The target is homoserine O-succinyltransferase.

Target sequence: MYFCWGAIAAMNYFYGIKKRILAEKIFGIFPHLIIEPHPLLNGLSQGFIAPHARYAEMDKERIMQDPRLVINSVDDNGHLFMVSSKEKPEQNFIFSHIEYGRNGLRDEYRRVIAAHPDHHYKKPENYSMTSPLFQWKDTQKTFFNNWLKQVEKSKLVLN

Starting minibinder: QRRMVFVYFGNTPDNPGSAERQIEAFFNVLEDFFSPEELARRRREAEEMRRRYRAKMDPGVIPLVLDL

Predicted starting complex, target first:
């Protein structure tokens, strides 16, 4: 399973899909759409909340053209959440920082402004840095529970 | 035979240590699913594997290797 920058790098390595560097950070909490079902998304509702923090996006047209790849989910702006492989069930590409805790976006913002205190940086959307809420907690728990179930299924098949 | 699970995180060139912070966040998620003793063992094993694996890999993508 590949997360954020690891997913971007791996999609280029395995499938030759290019990234585009964005002028503005995808930064905040967003509702998502499930386009194609996947076991990792089981029990998530349409409109599920998840965080993003990246300056890059994959070439979605090239992904749609590849018969080995599936776009499973995007946010309400069409930004990637998950891409999977039809041929390699271990290849799941997650572009969200779904592993972030309550303070994850705030801690990232604070690190960036501390490193460059004279620069203006985008604040995260739909997220209070003064009173952060863990709005994706249920999404995170459901997603990682689904992942642990897939891991367990894979061990049983090998026996 | 023992089957290892690989979870991959990437350091950006302008944000060194971002993969290590993501790994820490990932282990904090696993606290909901595993006992402290189980996680302590898995943290030590993953740290050992990460040191070996980092020596063999190109910079920028770091595997977290788990025996789940």
């Amino acid at each position: 399973m590949y997360f954020c920058w690891g997913a971007i790098a791996a999609m280029n390595y395995f499938y030759g899909i290019k990234k585009r560097i964005l002028a503005e950070k995808i930064f905040g909490i967003f509702p998502h759409l499930i386009i194609e079902p996947h076991p990792l998304l089981n029990g998530l509702s349409q409109g599920f909340i998840a965080p993003h923090a990246r300056y890059a996006e994959m070439d979605k047209e090239r992904i749609m053209q590849d018969p080995r790849l599936v776009i499973n989910s995007v946010d309400d702006n069409g930004h990637l959440f998950m891409v999977s492989s039809k041929e390699k069930p271990e290849q799941n590409f997650i572009f969200s920082h779904i592993e972030y805790g309550r303070n994850g976006l705030r801690d990232e913002y604070r690190r960036v402004i501390a490193a460059h205190p004279d620069h203006h940086y985008k604040k995260p959307e739909n997220y209070s840095m003064t009173s952060p809420l863990f709005q994706w907690k249920d999404t995170q728990k459901t997603f990682f529970n689904n992942w642990l179930k897939q891991v367990e299924k894979s061990k049983l098949v090998l026996n | 035979q023992r089957r290892m699970v690989f979870v991959y995180f990437g350091n950006t060139p302008d944000n060194p240590g971002s993969a290590e912070r993501q790994i820490e966040a990932f282990f904090n998620v696993l606290e909901d699913f595993f006992s402290p003793e189980e996680l302590a063992r898995r943290r030590r094993e993953a740290e050992e594997m990460r040191r070996r694996y980092r020596a063999k890999m190109d910079p920028g993508v770091i595997p977290l290797v788990l025996d789940l």

Nothing here is measured in a lab: every structure and every outcome is a computed prediction.

The first candidate combines F9V, F26L, F33L and V61I, and its predicted affinity is far lower than the starting design's. In that parent, binder Phe9 rests on target Phe3, while Phe26 and Phe33 in the binder's first helix cover the target helix around Phe144, Trp147 and Leu148. Shrinking three rings at once may remove too much hydrophobic surface, but the model cannot place this candidate reliably, so there are no new contacts to compare.

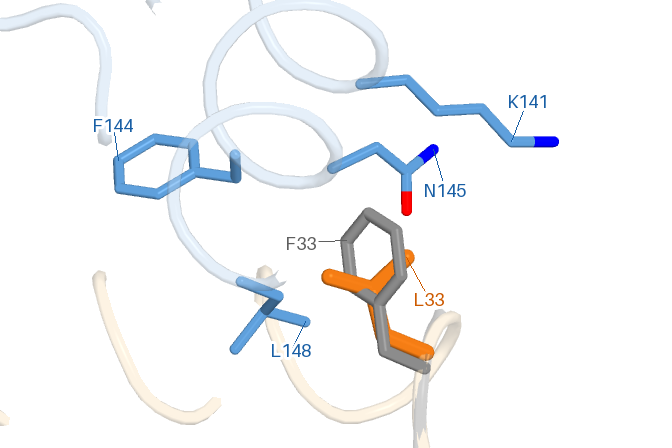
F33L beside target Lys141, Phe144, Asn145 and Leu148, with the old side chain gray, the new one orange and target residues blue. Here and below, any dashes link polar atoms that lie close in one sampled model; a bond that most other predictions lack is treated as absent in the text.

F33Y with L68Q comes out far behind in the prediction. Binder Tyr33 hydrogen-bonds to the backbone of target Lys141 but leaves target Phe144. At the binder's C-terminus, Gln68 gives up leucine's packing against target Trp147 and Val151 and its backbone hydrogen bond to Lys155. A polar amide probably suits that greasy patch poorly, though either mutation could contribute.

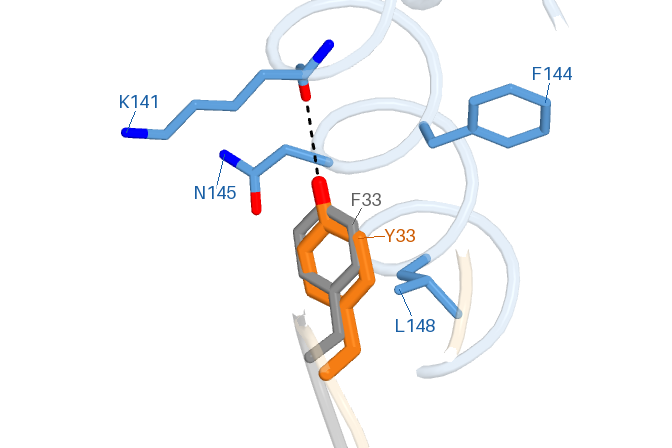
F33Y with target Lys141, Phe144, Asn145 and Leu148.

Pairing R3A and Y8F in the binder's first strand gives a poorer predicted binder. Phe8 keeps the backbone pairing with target Met1 and Phe3 and still lies against Tyr2. Binder Ala3, however, cannot make arginine's hydrogen bond to the backbone of target Ser154, which makes it the likelier cause.

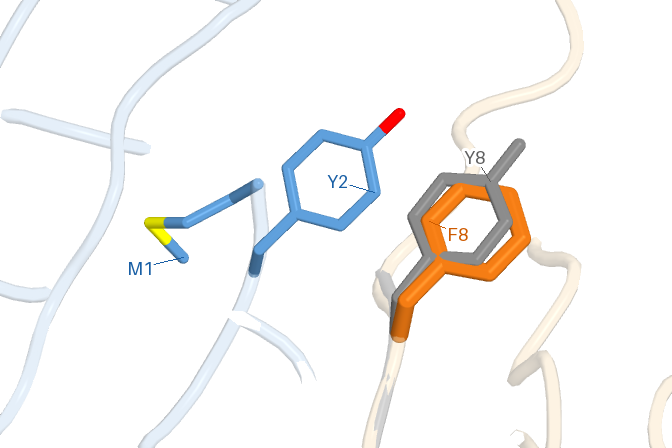
Y8F next to target Met1 and Tyr2.

With T12S and M57I, predicted affinity is higher, and this candidate becomes the parent. Binder Ser12 sits on target Trp5 as threonine did. The visible change is in another binder loop: Met57 had no lasting contact, whereas Ile57 nestles among target Tyr2, Ala9, Ala10, Tyr13 and Phe14. A stiffer, branched hydrophobe plausibly fits this patch of rings and methyl groups, although neither mutation is tested alone.

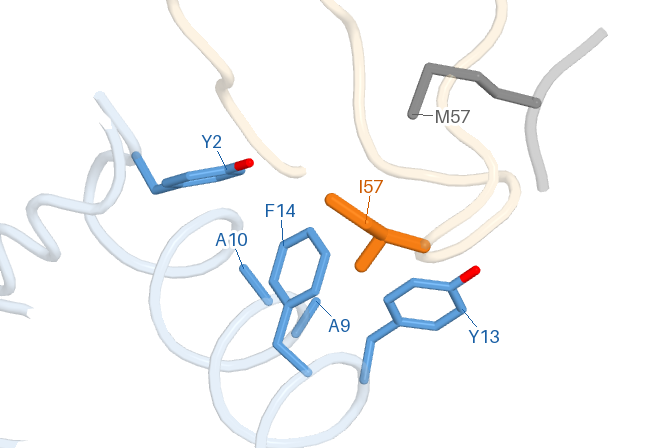
M57I among target Tyr2, Ala9, Ala10, Tyr13 and Phe14, with the old binder overlaid on the new pose.

The loop mutations N11L and N15Y are together predicted to be very harmful. Binder Leu11 loses a faint contact with target Trp5, and binder Tyr15 only grazes target Tyr55 and Val112. Binder Ile57 also slips off target Tyr2 and Ala9, so the added hydrophobic bulk seems to disturb the fit without finding a pocket.

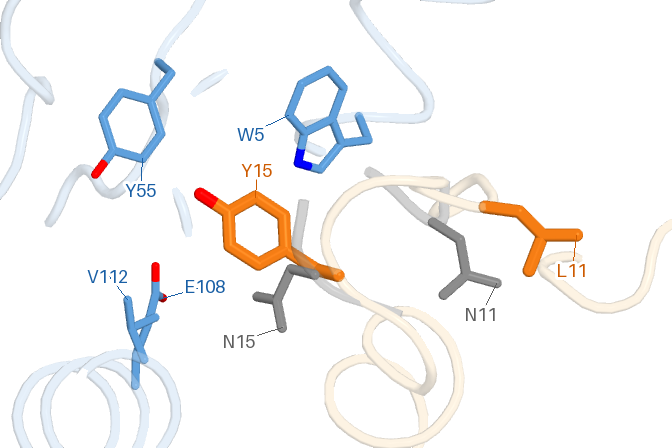
N15Y and N11L near target Trp5, Tyr55, Glu108 and Val112.

A candidate carrying F9M and N11F is much less likely to bind, by the model. Binder Met9 only brushes target Phe3, where the ring had packed, and binder Phe11 makes little contact with target Trp5. An aromatic contact appears to be traded for almost nothing.

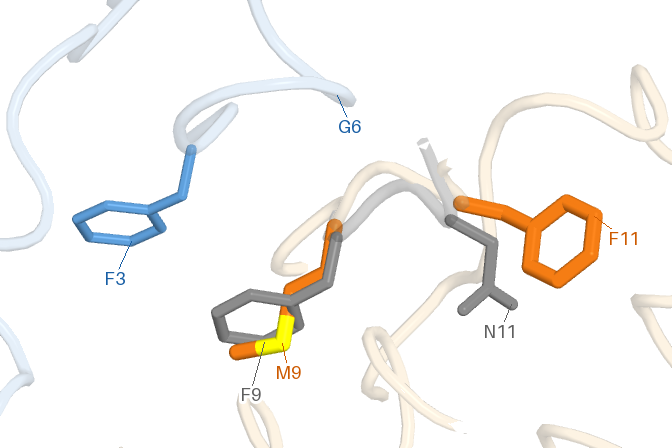
F9M and N11F with target Phe3 and Gly6.

R42I plus G60N comes out ahead in the prediction, and both are carried forward. Neither position, in the binder's second helix and a following loop, holds a target contact before or after. Nearby, binder Asp58 now meets target Ala9, but the contacts do not really explain the gain.

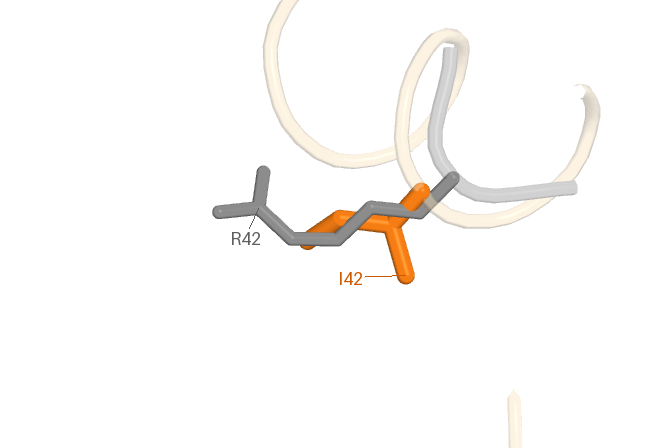
R42I, with no target residue close enough to draw.

R21Q and F33M, both in the first helix, lower the predicted affinity. Binder Gln21 replaces a like-charge encounter with target Arg111 by a hydrogen bond, which looks favorable. Meanwhile, binder Met33 keeps target Phe144, Asn145 and Leu148 but loses Lys141, and binder Ile57 leaves target Tyr2. It is unclear which change tips the balance.

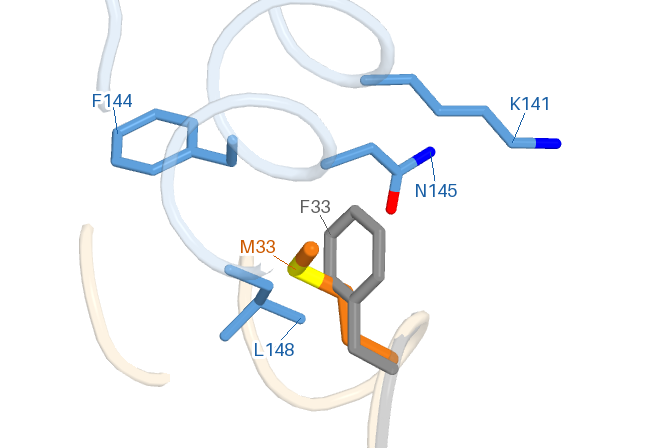
F33M against target Lys141, Phe144, Asn145 and Leu148.

Combining F34Y with L68S makes a far poorer predicted binder. Binder Tyr34 still lies on target Leu148, but the small, polar Ser68 abandons target Trp147 and Val151 for Glu152, and binder Ile57 loses much of its patch. Taken with L68Q, this suggests that the binder's C-terminus needs a hydrophobic side chain.

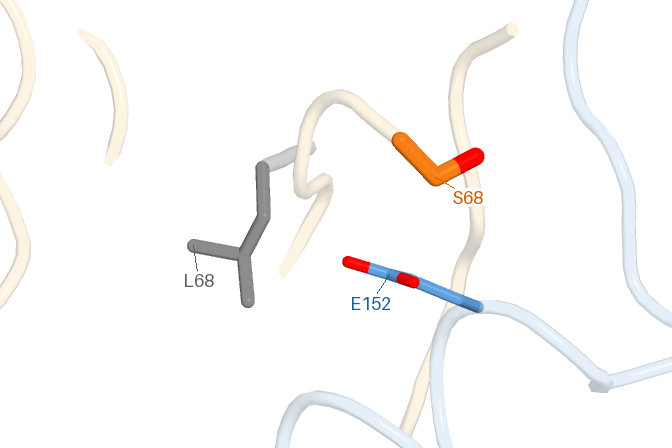
L68S near target Glu152, with the old binder overlaid on the new pose.

N15Y with Q22L falls behind the parent in the prediction. Binder Tyr15 now leans on target Arg111. Binder Leu22 touches target His97 and Tyr100 but cannot reproduce glutamine's hydrogen bonds to His97 and Glu99. This polar site may prefer an amide, although binder Ile57 also sheds contacts here.

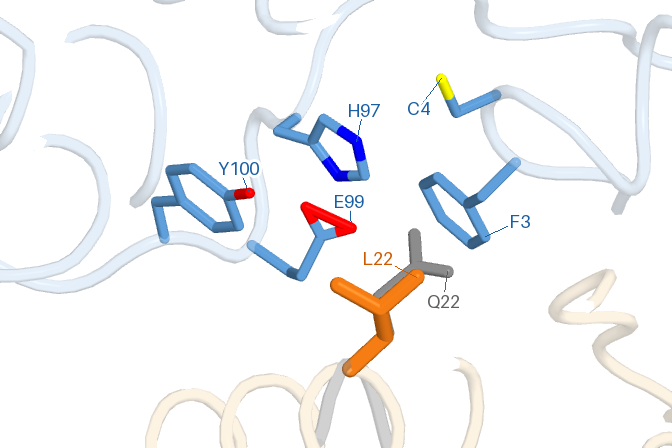
Q22L with target Phe3, Cys4, His97, Glu99 and Tyr100.

Together, F6K and F33S are predicted to be harmless, with no gain to displace the parent. Binder position 6 pairs with target Met1 through its backbone, which lysine preserves. More surprisingly, binder Ser33 surrenders most of the ring's packing on the target helix. New contacts from binder Asp58, Asn60 and Val61 to target Trp5 may compensate; either way, the ring is dispensable in this combination.

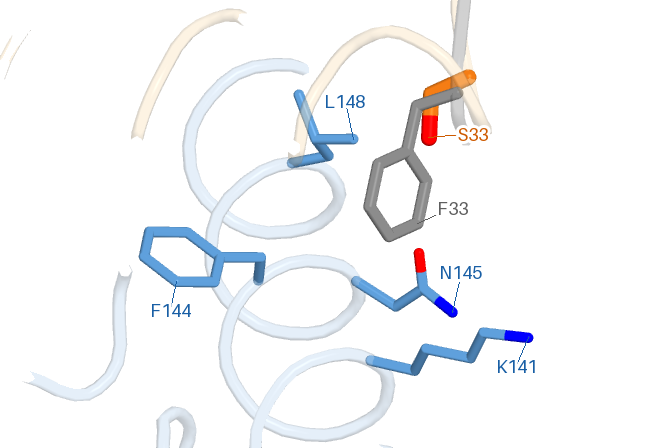
F33S beside target Lys141, Phe144, Asn145 and Leu148.

The set S12E, V29I, K56R and I57F leaves predicted affinity about the same and is not kept. Binder Glu12 gains a hydrogen bond to target His97 but approaches the negative Glu108, effects that may cancel. Binder Ile29 keeps valine's partners, Arg56 loses a marginal contact, and Phe57 holds all of isoleucine's patch except target Tyr2.

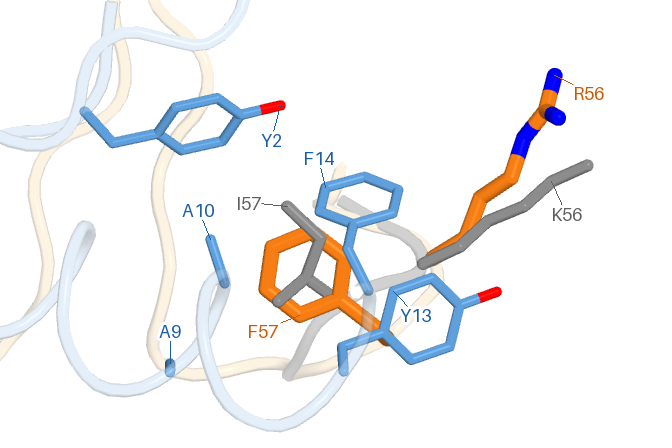
I57F and K56R near target Tyr2, Ala9, Ala10, Tyr13 and Phe14.

With R3T and D14I, the design is less likely to bind, by the model. Binder Thr3 picks up target Val151, and binder Ile14 rests on target Tyr55 as aspartate did. Binder Gln22 loses its hydrogen bonds to the target, but the mutated sites themselves offer no clear explanation.

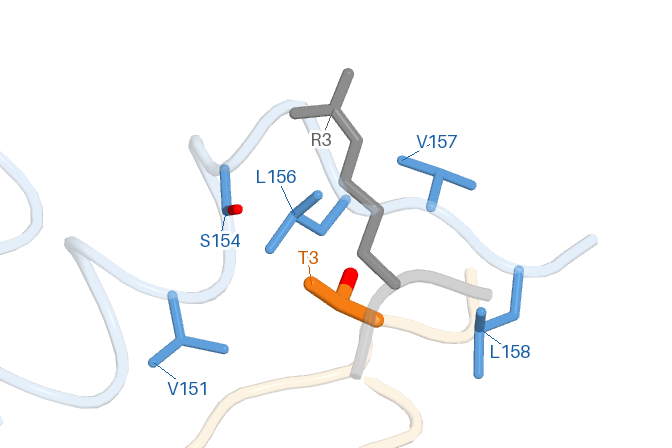
R3T with target Val151, Ser154, Leu156, Val157 and Leu158.

The first-helix pair F26H and V29F is predicted to be harmful. Binder His26 keeps target Trp147 and reaches Phe3 but loses Phe144. Binder Phe29 has valine's partners, target Glu99, Gln140 and Phe144, despite its bulk. A more polar ring beside a larger neighbor may seat the helix less well.

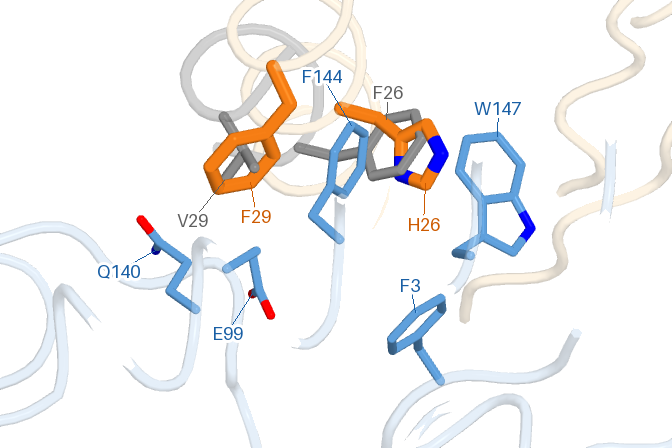
V29F and F26H against target Phe3, Glu99, Gln140, Phe144 and Trp147.

F6Y, R21M, P63A and D67F yield a better predicted binder, which becomes the parent. Binder Arg21 had put a positive charge beside target Arg111; neutral Met21 lies along target Asp107, Glu108 and Arg111 without that repulsion. Binder Tyr6 keeps the backbone pairing, Ala63 has no lasting target contact, and Phe67 skims target Val157, which now pairs with the backbone of binder Arg2. Charge relief is an appealing explanation, but the R21Q candidate also removed that charge and lost, so the credit belongs to the set.

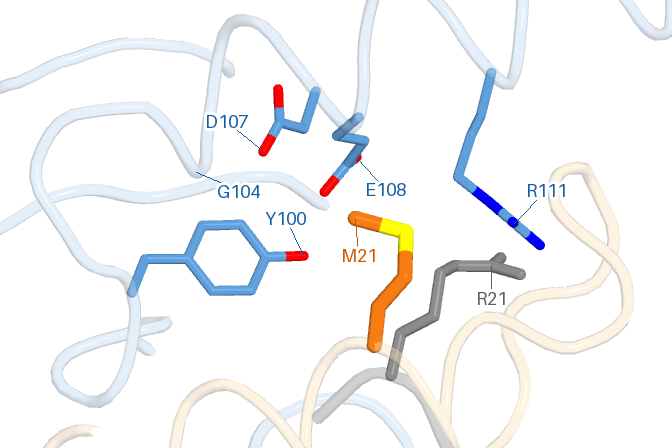
R21M with target Tyr100, Gly104, Asp107, Glu108 and Arg111.

R3K with Y6M comes out level in the prediction, so the parent stays. Binder Lys3, long and positive like arginine, retains the hydrogen bonds to the backbone of target Glu152 and Ser154. Binder Met6 still pairs with target Met1, again suggesting that this side chain matters little.

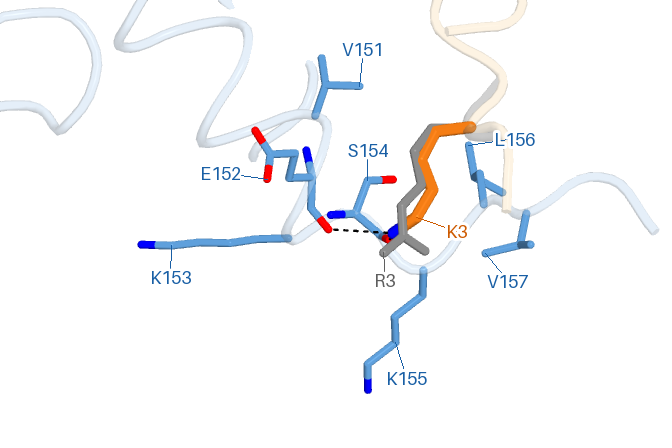
R3K alongside target residues Val151 through Val157.

Predicted affinity drops sharply with V7M and V29W. Binder Met7 keeps valine's neighbors, target Phe3 and Trp147. Binder Trp29 leaves target Glu99 and extends onto Trp147 and Leu148, which other binder residues already cover in the parent. Crowding in this hydrophobic core is a reasonable guess, since both side chains grow.

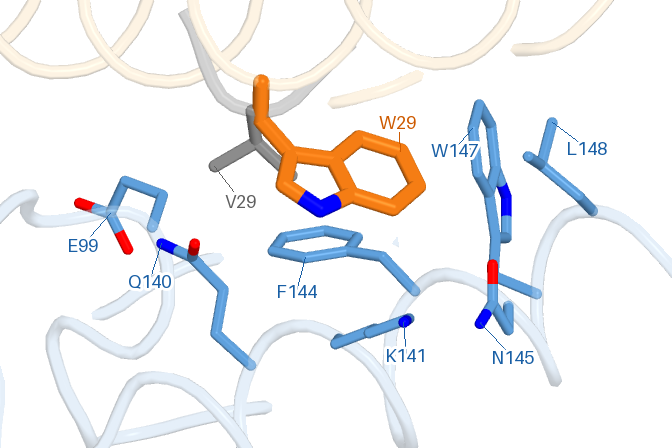
V29W with target Glu99, Gln140, Lys141, Phe144, Asn145, Trp147 and Leu148.

Y6F and D32E make no appreciable difference to predicted affinity and are not adopted. Binder Phe6 needs no hydroxyl to pair with the backbone of target Met1, and binder Glu32 loses only a glancing contact with target Lys141.

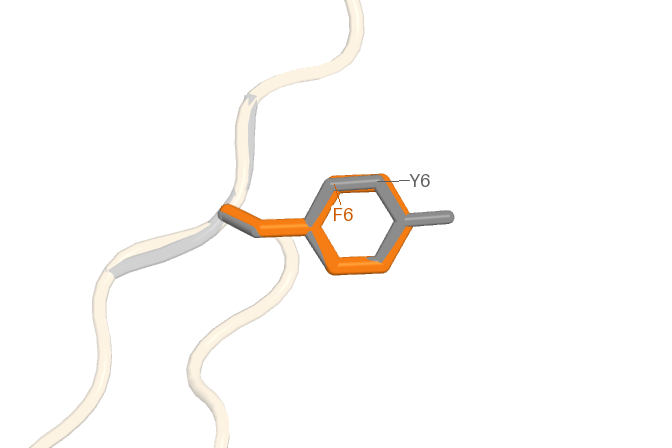
Y6F, with no target residue near enough to show.

N11E with L66Q lands far behind in the prediction. In the binder's second strand, Gln66 loses leucine's packing on target Trp147, and binder Phe67 moves onto that ring instead. Binder Glu11 remains at the fringe of target Trp5. The lost leucine is a plausible cause, but every candidate that replaces binder Asn11 fares badly, so that mutation may matter too.

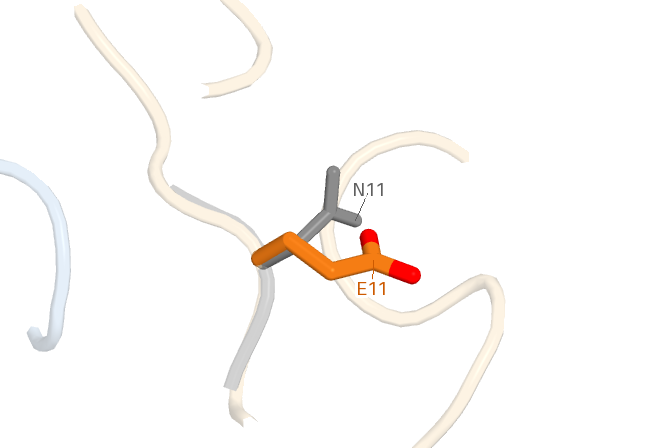
N11E, with no target residue within drawing range.

The best design overall is the one produced by F6Y, R21M, P63A and D67F, which also inherits T12S, M57I, R42I and G60N. It is a far better predicted binder than the start, and its interface is modelled confidently.

Final sequence: QRRMVYVYFGNSPDNPGSAEMQIEAFFNVLEDFFSPEELARIRREAEEMRRRYRAKIDPNVIALVLFL

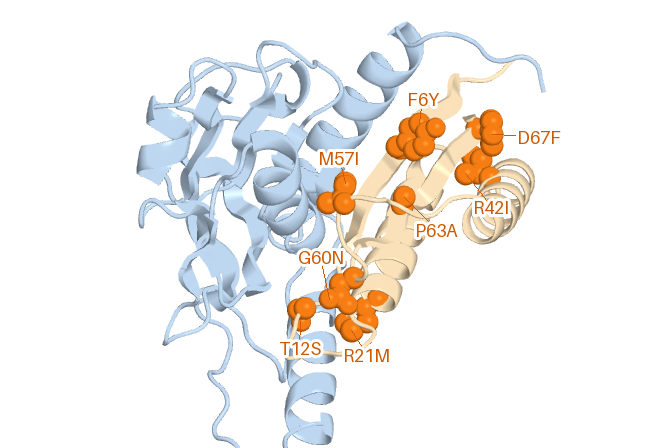
The final complex, with the target pale blue, the binder pale orange and side chains that differ from the start as orange spheres.

For this target, the predictions favor a binder strand whose positions 6 and 8 pair with the backbone of target Met1 and Phe3, next to a hydrophobic face covering target Phe3, Phe144, Trp147 and Val151. On the binder, that face uses compact valines at 5, 7 and 29 (isoleucine is tolerated at 29), phenylalanines at 9 and 26, and leucines at 66 and 68.

Around this core, they favor isoleucine or phenylalanine at binder position 57 for the patch near target Tyr13, methionine at 21 beside target Arg111, glutamine at 22 by target His97, and arginine or lysine at 3 to reach the target's C-terminal backbone. The binder loop does best keeping Asn11, Asp14 and Asn15; in the final model, Asp14 forms a salt bridge with target Lys25 and Asn15 hydrogen-bonds to target Arg111. Binder position 6 accepts varied side chains, and Phe33 is less essential than its packing suggests.

Since mutations always come in groups here, each preference is an inference. The changes to avoid in the binder are polar residues at 66 or 68, large aromatics at 29, replacement of Phe9 or Phe26, and bulky hydrophobes at 11 or 15.